A tryptophan, the only one in the target chain, sits in a loop at one side of the binding site, near a largely hydrophobic strand. The target is an N-acetyltransferase family protein from Bacteroidales, and the binder is an 88-residue minibinder.

Target sequence: MKIREVRTDDAKEIAEIYNHYVRTSTVTFDTVIATEEMTRNRIEAIASRYPYYVCEDEGRVVGYAYAHEWKGRGAYHNTLEASAYVLDGMTGRGIGRKLMECLIDDCRKRGFHALIACITTGNEASERMR

Starting binder sequence: GENMKNKRGFAFLWFKNGNELVRMEVPPDFDARAKDMEIPMLDNGKLVVKDGQPYIIKDGKEIPLSPEDQKDLAKLIVQINEFLDFFR

Modelled complex:
Amino acid sequence: MKIREVRTDDAKEIAEIYNHYVRTSTVTFDTVIATEEMTRNRIEAIASRYPYYVCEDEGRVVGYAYAHEWKGRGAYHNTLEASAYVLDGMTGRGIGRKLMECLIDDCRKRGFHALIACITTGNEASERMR
Amino acid sequence: GENMKNKRGFAFLWFKNGNELVRMEVPPDFDARAKDMEIPMLDNGKLVVKDGQPYIIKDGKEIPLSPEDQKDLAKLIVQINEFLDFFR
């Protein structure tokens, strides 16, 4: 397994991970199913400003994590929110933790003030938060 | 002990002095405007504010915050308050 910075060519695989999570989630976060094009646009918008990583296993994207601007009152641009997802069937292997460690370290090195992560119930959410 | 499976809320990861990670777990009923507060840390510690004095308790030891860390924490508490207001 290898953690690397995201590329726009990852959009299809990232969308598939996200959409599988949306379709099979036991927790209500539901959003619209993401297209490859929507995902590519989000990658470009986020990665131009904030850390965005994928975990690769045998040439396949098996997880991703990124930080993004938290939209409170707009005065807190140095405080980011983290999002991380692991391909279903690959959870419980430390992928989410490794991605989050990389993301946290990059945010620290860039001089951001704080990082916010949502804590939810379930094994997948627990891996992402810890 | 605690029911770890039912914990819900937000983790705030404070980059203290730019090189030290303080992982705070803010429960869903937390009031960041309280005069005295305790914020659990994910690594077996807690951040305590008592009588206006902040410190960390970790491994049974009280660790005082420097004046610079106290100012930084005050800014972070404002952000926690605003973040929680967004979701309530």

Every structure and binding effect here is computed by a predictive model, and none is measured. Each candidate is compared with the template, the best design so far. Swaps are always in the binder, and target residues are identified as such.

Looking at candidate 1, R to S at position 23 and L to E at position 42, the predicted binding verdict is unfavorable. Neither R23, on the second strand, nor L42, in a loop, holds a steady target contact, yet the candidate cannot be placed reliably. The contacts do not explain this.

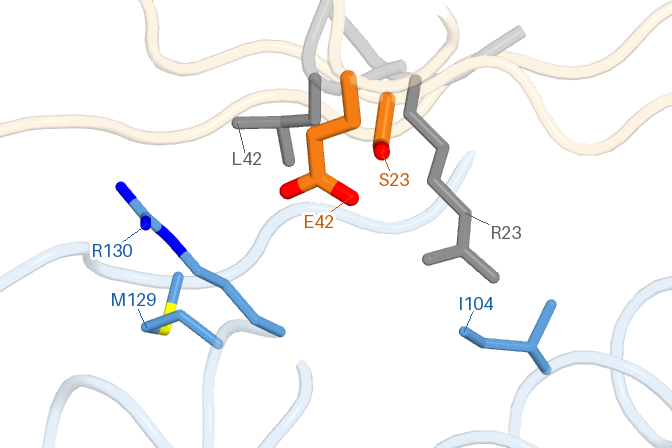
L to E at 42 and R to S at 23 are laid onto the template's pose, old side chains gray, new ones orange, and target I104, M129 and R130 blue. Each close-up shows one of several predicted models, with close polar atoms joined by dashes; some don't hold up in repeat predictions, and the text doesn't count them.

The computed binding call for candidate 2, W to F at position 14 and E to Y at position 82, is a loss. W14, on the first strand, only grazes the target, while helical E82 forms a salt bridge with target R73 and a hydrogen bond to target Y76. Losing that charge may matter, though the new pose is uncertain.

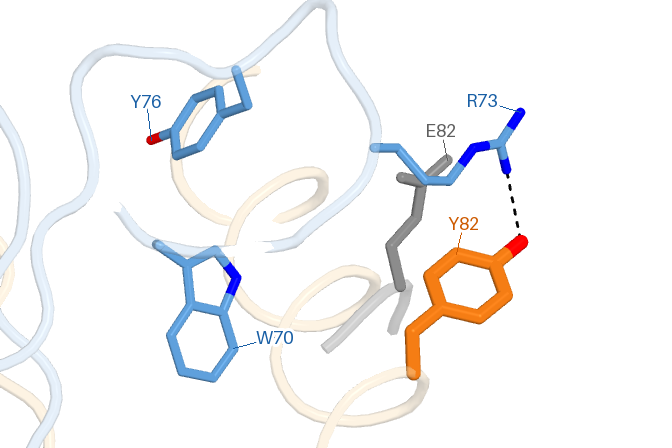
E to Y at 82 is shown with target W70, R73 and Y76.

Candidate 3, F to Y at position 15 and F to V at position 83, is worth a look because it impairs predicted binding. Loop residue F15 lies against target I104, C107 and L115, and helical F83 against target W70 and I116. No dependable pose emerges; an added hydroxyl or a smaller side chain could each spoil hydrophobic packing.

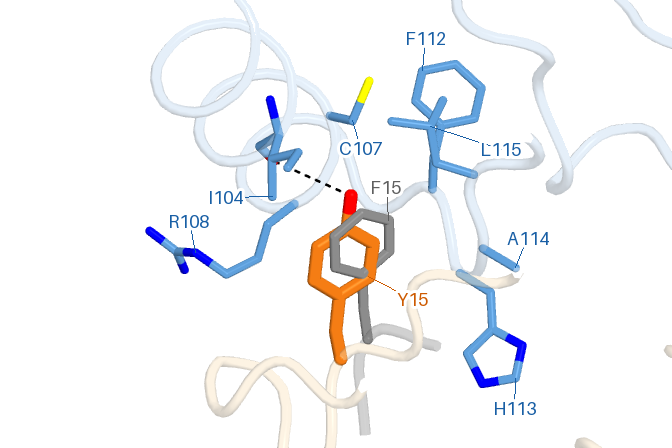
F to Y at 15 is shown with target I104, C107, R108 and L115.

For candidate 4, A to F at position 11 and F to D at position 12, the modelled verdict is strongly unfavorable. A11 pairs its backbone with target A117, and F12 rests on target I116. The candidate finds no clear placement, perhaps because bulk or a buried charge disrupts the paired strands.

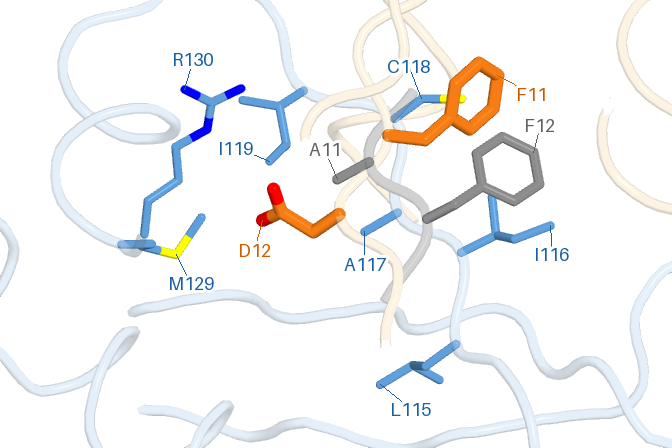
A to F at 11 and F to D at 12 appear beside target L115 through I119.

The predicted call for candidate 5, L to S at position 76 and Q to R at position 79, is a loss. In the helix, L76 brushes target H113, while Q79 meets target Y76 and hydrogen-bonds to target T79. Arginine may fit that polar contact poorly, but the pose is unresolved.

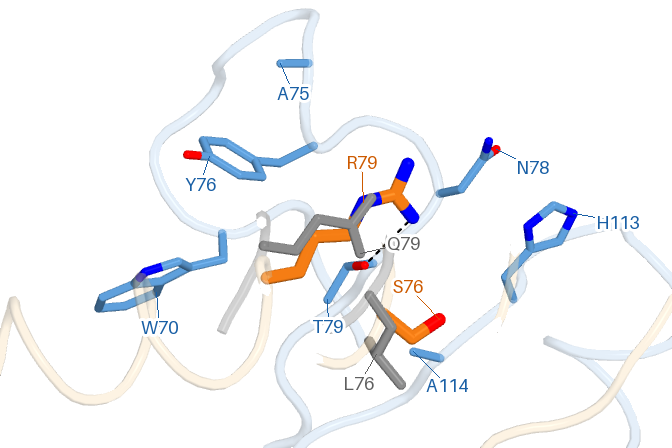
L to S at 76 and Q to R at 79 appear with target Y76, T79 and H113.

Candidate 6, A to T at position 11 and L to K at position 13, sharply impairs modelled binding. Both original residues pair with the target strand, and L13 also nestles against target I104 and L115. Lysine plausibly suits that oily patch badly, although there is no trustworthy pose to check.

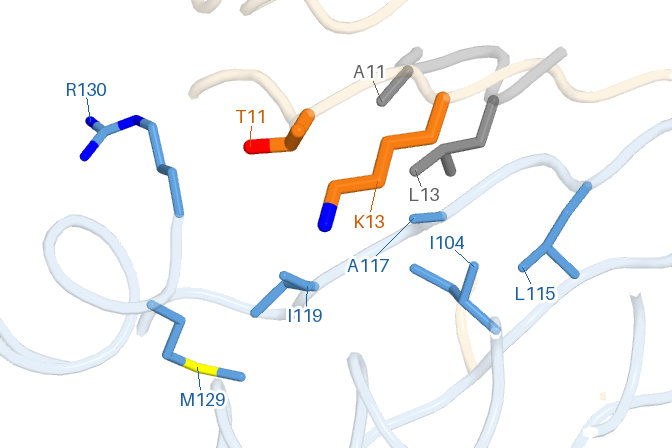
A to T at 11 and L to K at 13 appear with target I104, L115 and A117.

Looking at candidate 7, G to W at position 18 and E to M at position 25, the computed verdict is strongly unfavorable. G18, in a loop, and E25, on the second strand, only skim target R108 and I119, respectively. Such light contacts do not explain why the pose becomes unreliable; the loop may need glycine's flexibility.

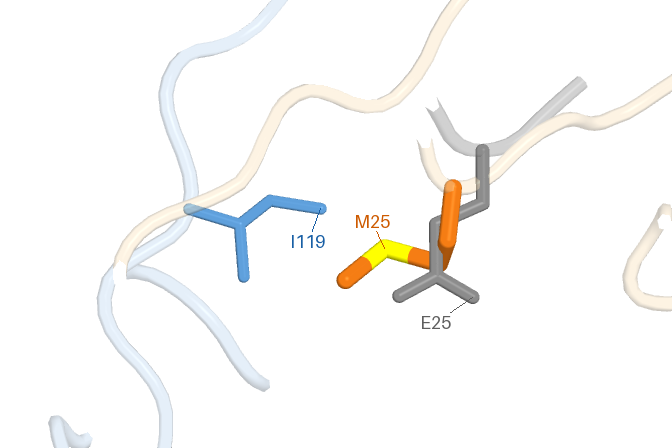
E to M at 25 is shown with target I119.

The predicted call for candidate 8, E to K at position 2 and G to F at position 9, is a large gain. Position 2 has no steady contact before or after. Position 9 trades a backbone hydrogen bond with target I119 for ring packing against target C118, and the pose shifts.

Binder N6 now pairs with target T121, and binder K7 reaches target C118 and T120. F10 replaces A11 as the backbone partner of target A117, suggesting that the binder strand slides by two residues. The new ring may favor this register, though neither swap is tested alone. Both carry forward into the template.

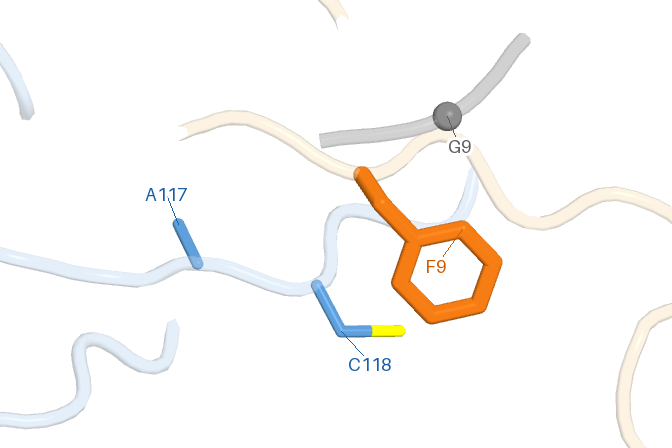
G to F at 9 is shown with target A117 and C118, the old binder laid onto the new pose.

Candidate 9, K to L at position 7 and F to S at position 10, merits a look because it greatly impairs predicted binding. K7 hydrogen-bonds to target T120, and F10 covers target I119. The pose becomes uncertain, plausibly because the strand gives up both a polar anchor and a hydrophobic one.

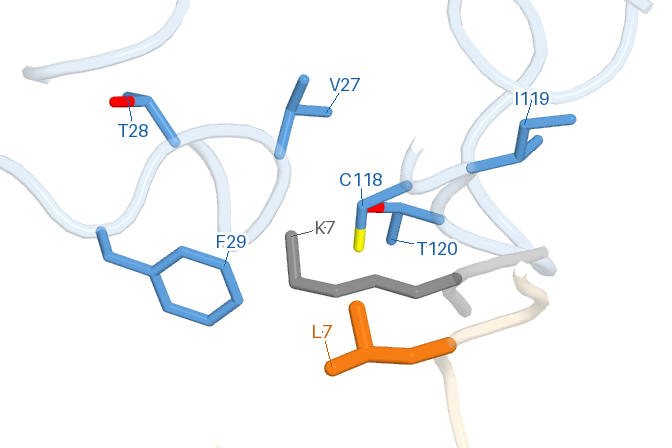
K to L at 7 is shown with target F29, C118 and T120.

For candidate 10, N to V at position 6 and E to D at position 82, the modelled verdict is unfavorable. The pose shifts: V6 lies against target C118, binder K5 takes over the pairing with target T121, and binder K7 loses its hold. D82, perhaps too short, keeps neither E82's salt bridge to target K71 nor its bond to target Y76.

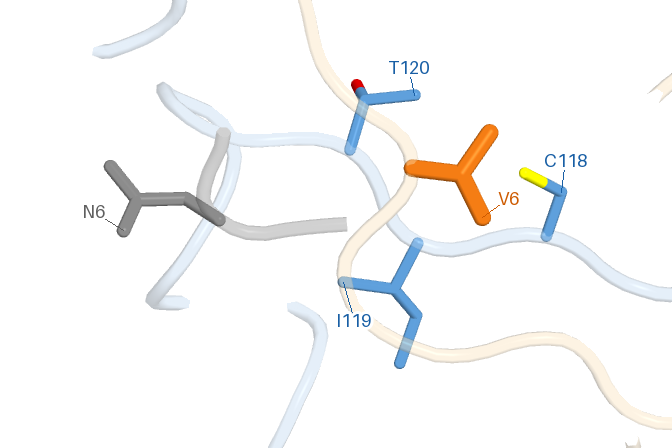
N to V at 6 is shown with target C118 through T120, the old binder laid onto the new pose.

The computed call for candidate 11, F to I at both positions 10 and 83, is a large loss. I10 keeps the backbone pairing but no longer covers target I119. I83 retains target W70 and I116 while losing target E81, A117 and C118. Isoleucine seems to lack the ring's reach.

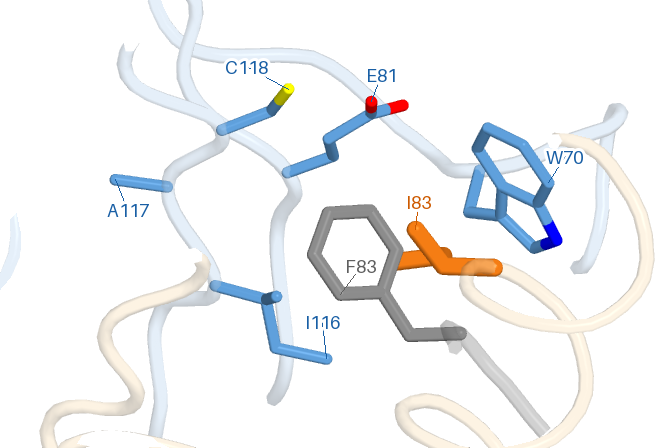
F to I at 83 is shown with target W70, E81, I116 and C118.

Candidate 12, K to S at position 5 and F to D at position 15, is worth noting because it improves predicted binding. S5 only brushes target N123, and position 15, engaged in the starting pose, now has no steady contact as either residue. Elsewhere, binder Q79 gains target W70, and binder E82 trades target K71 and Y76 for the backbone of target R73. The swapped residues' own contacts leave the gain unexplained. This becomes the template.

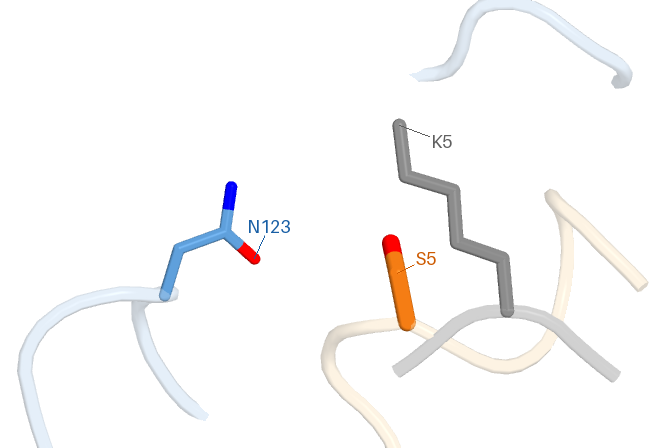
K to S at 5 is shown with target N123.

Looking at candidate 13, I to Y at position 80 and F to I at position 83, the predicted verdict is strongly unfavorable. Helical Y80 sits more fully against target I116 than I80 does, but I83 again loses target E81, A117 and C118. The recurrence points toward a need for the ring at 83, without isolating it.

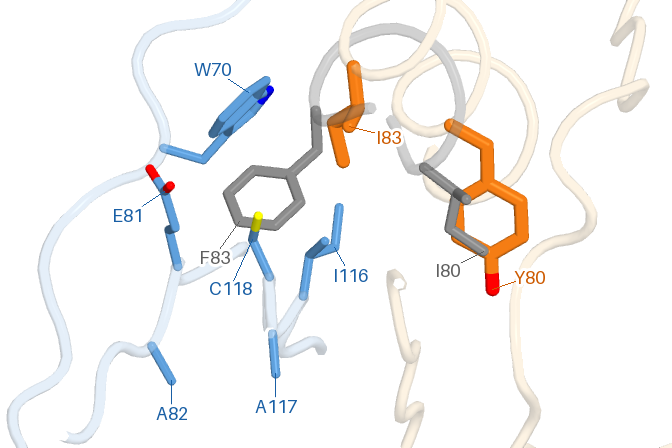
I to Y at 80 and F to I at 83 appear with target W70, E81 and I116.

The modelled call for candidate 14, F to L at position 10 and Q to K at position 79, is a large loss. L10 keeps the same partners as F10. K79 loses target W70 and the hydrogen bond to target T79, and it brings a positive charge near target R73, which may repel it.

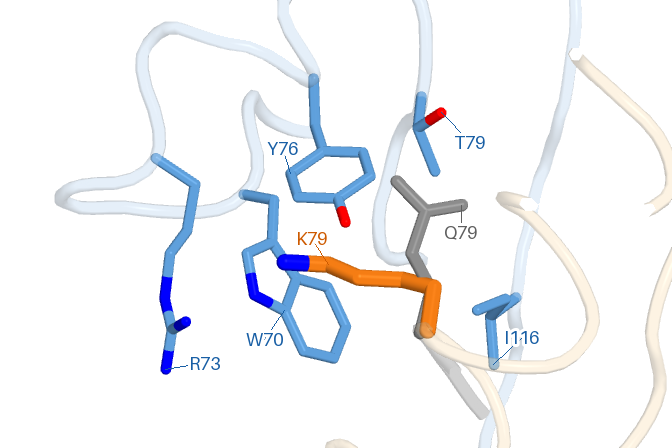
Q to K at 79 is shown with target W70, R73, Y76 and T79.

Candidate 15, S to L at position 5 and F to R at position 86, improves computed binding. L5 has no steady partner. Where F86 makes no lasting contact from the helix, R86 lies along target K71 and forms a salt bridge with target E81. That charge pairing is a likely contributor, although binder R23 also gains a bridge to target E101. Both swaps enter the template.

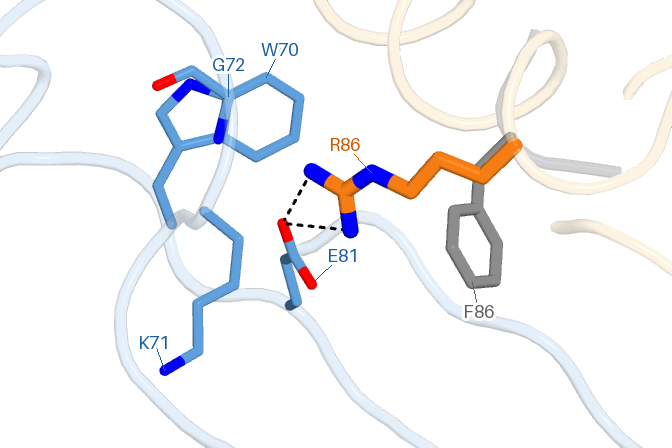
F to R at 86 is shown with target W70, K71 and E81.

For candidate 16, F to Y at position 83 and R to D at position 86, the predicted verdict is strongly unfavorable. Y83 keeps most of the ring's contacts but loses target A117. D86 leaves target K71 and E81, as expected of a short acid that cannot pair with glutamate.

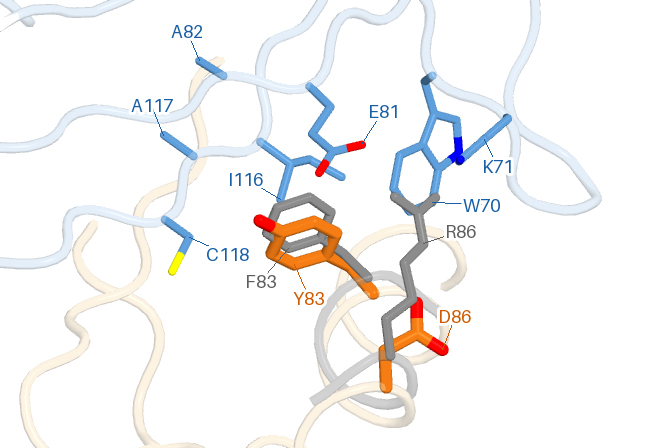
F to Y at 83 and R to D at 86 appear with target W70, K71, E81 and A117.

The computed call for candidate 17, M to F at position 4 and K to E at position 75, is essentially no change. Loop position 4 stays without a steady partner. Helical position 75 leans on target Y76 with either charge, suggesting that the side chain's carbon stem makes the contact.

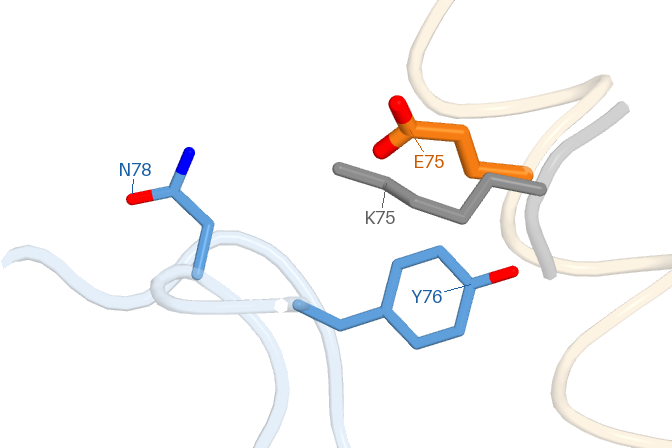
K to E at 75 is shown with target Y76 and N78.

Candidate 18, L to F at position 5 and K to R at position 75, is worth a look because it hardly moves predicted binding. F5, like L5, finds no lasting contact, and R75 keeps target Y76, consistent with a tolerant position.

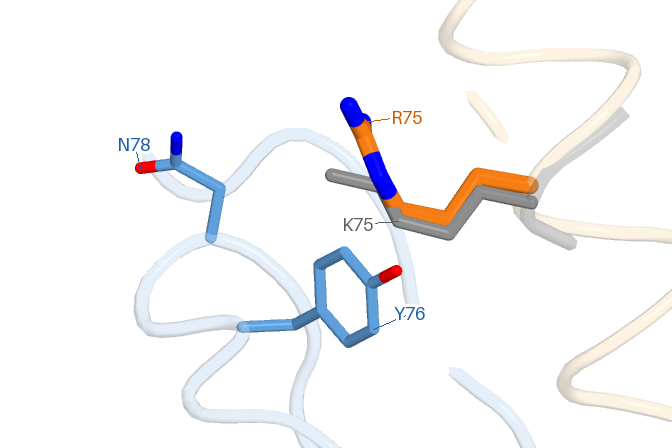
K to R at 75 is shown with target Y76 and N78.

Looking at candidate 19, F to R at position 9 and L to Q at position 13, the modelled verdict is strongly unfavorable. R9 leaves target C118 for target I116 and a salt bridge with target E81, while Q13 settles against target A114, which L13 only grazes. The pose shifts, and hydrogen bonds to target T120 and H113 disappear. The new bridge apparently cannot compensate.

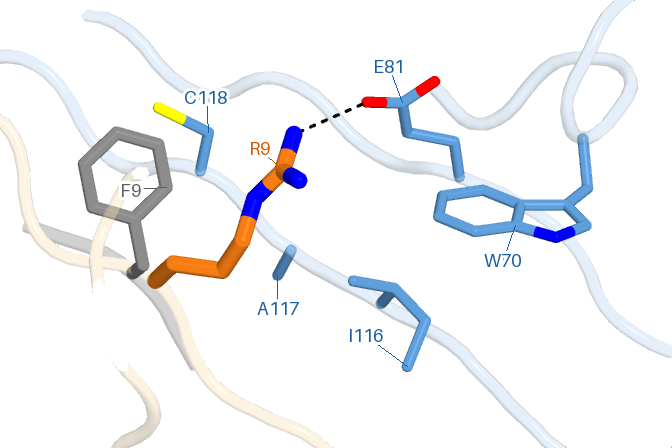
F to R at 9 is shown with target E81, I116 and C118.

The best design overall is candidate 15, with a confidently modelled interface and far better predicted binding than the start. It carries K2, L5, F9, D15 and R86.

Final binder sequence: GKNMLNKRFFAFLWDKNGNELVRMEVPPDFDARAKDMEIPMLDNGKLVVKDGQPYIIKDGKEIPLSPEDQKDLAKLIVQINEFLDRFR

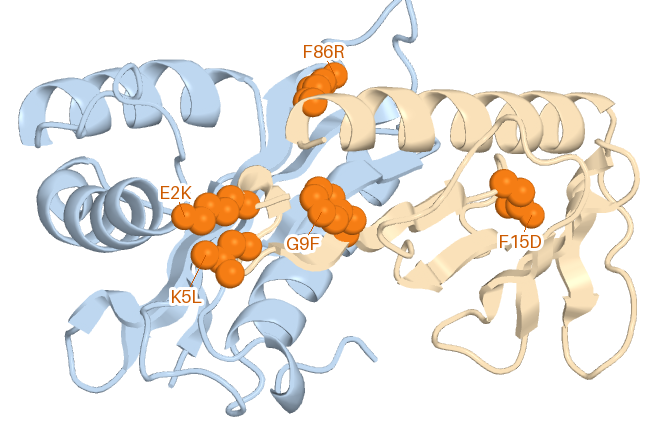
The final complex shows the target in pale blue and the binder in pale orange, with side chains that differ from the start as orange spheres.

The predictions favor a binder strand whose backbone at positions 6, 8, 10, 12 and 14 pairs with target T121, I119, A117, L115 and H113. Along it, they favor K7 bonding to target T120 and aromatic rings over hydrophobic surface: F9 on target C118, F10 on target I119 and M129, and F12 and W14 on target I104. From the helix, they favor neutral, polar Q79 at target T79, a long acid at 82 beside target R73, phenylalanine at 83 against target W70 and I116, and positive R86 opposite target E81.

Binder positions 4, 5 and 75 appear tolerant. Because the swaps come in pairs, individual preferences remain inferences, but the predictions argue against losing the rings at 9, 10 or 83, placing a positive charge at 79, or putting an acid at 86.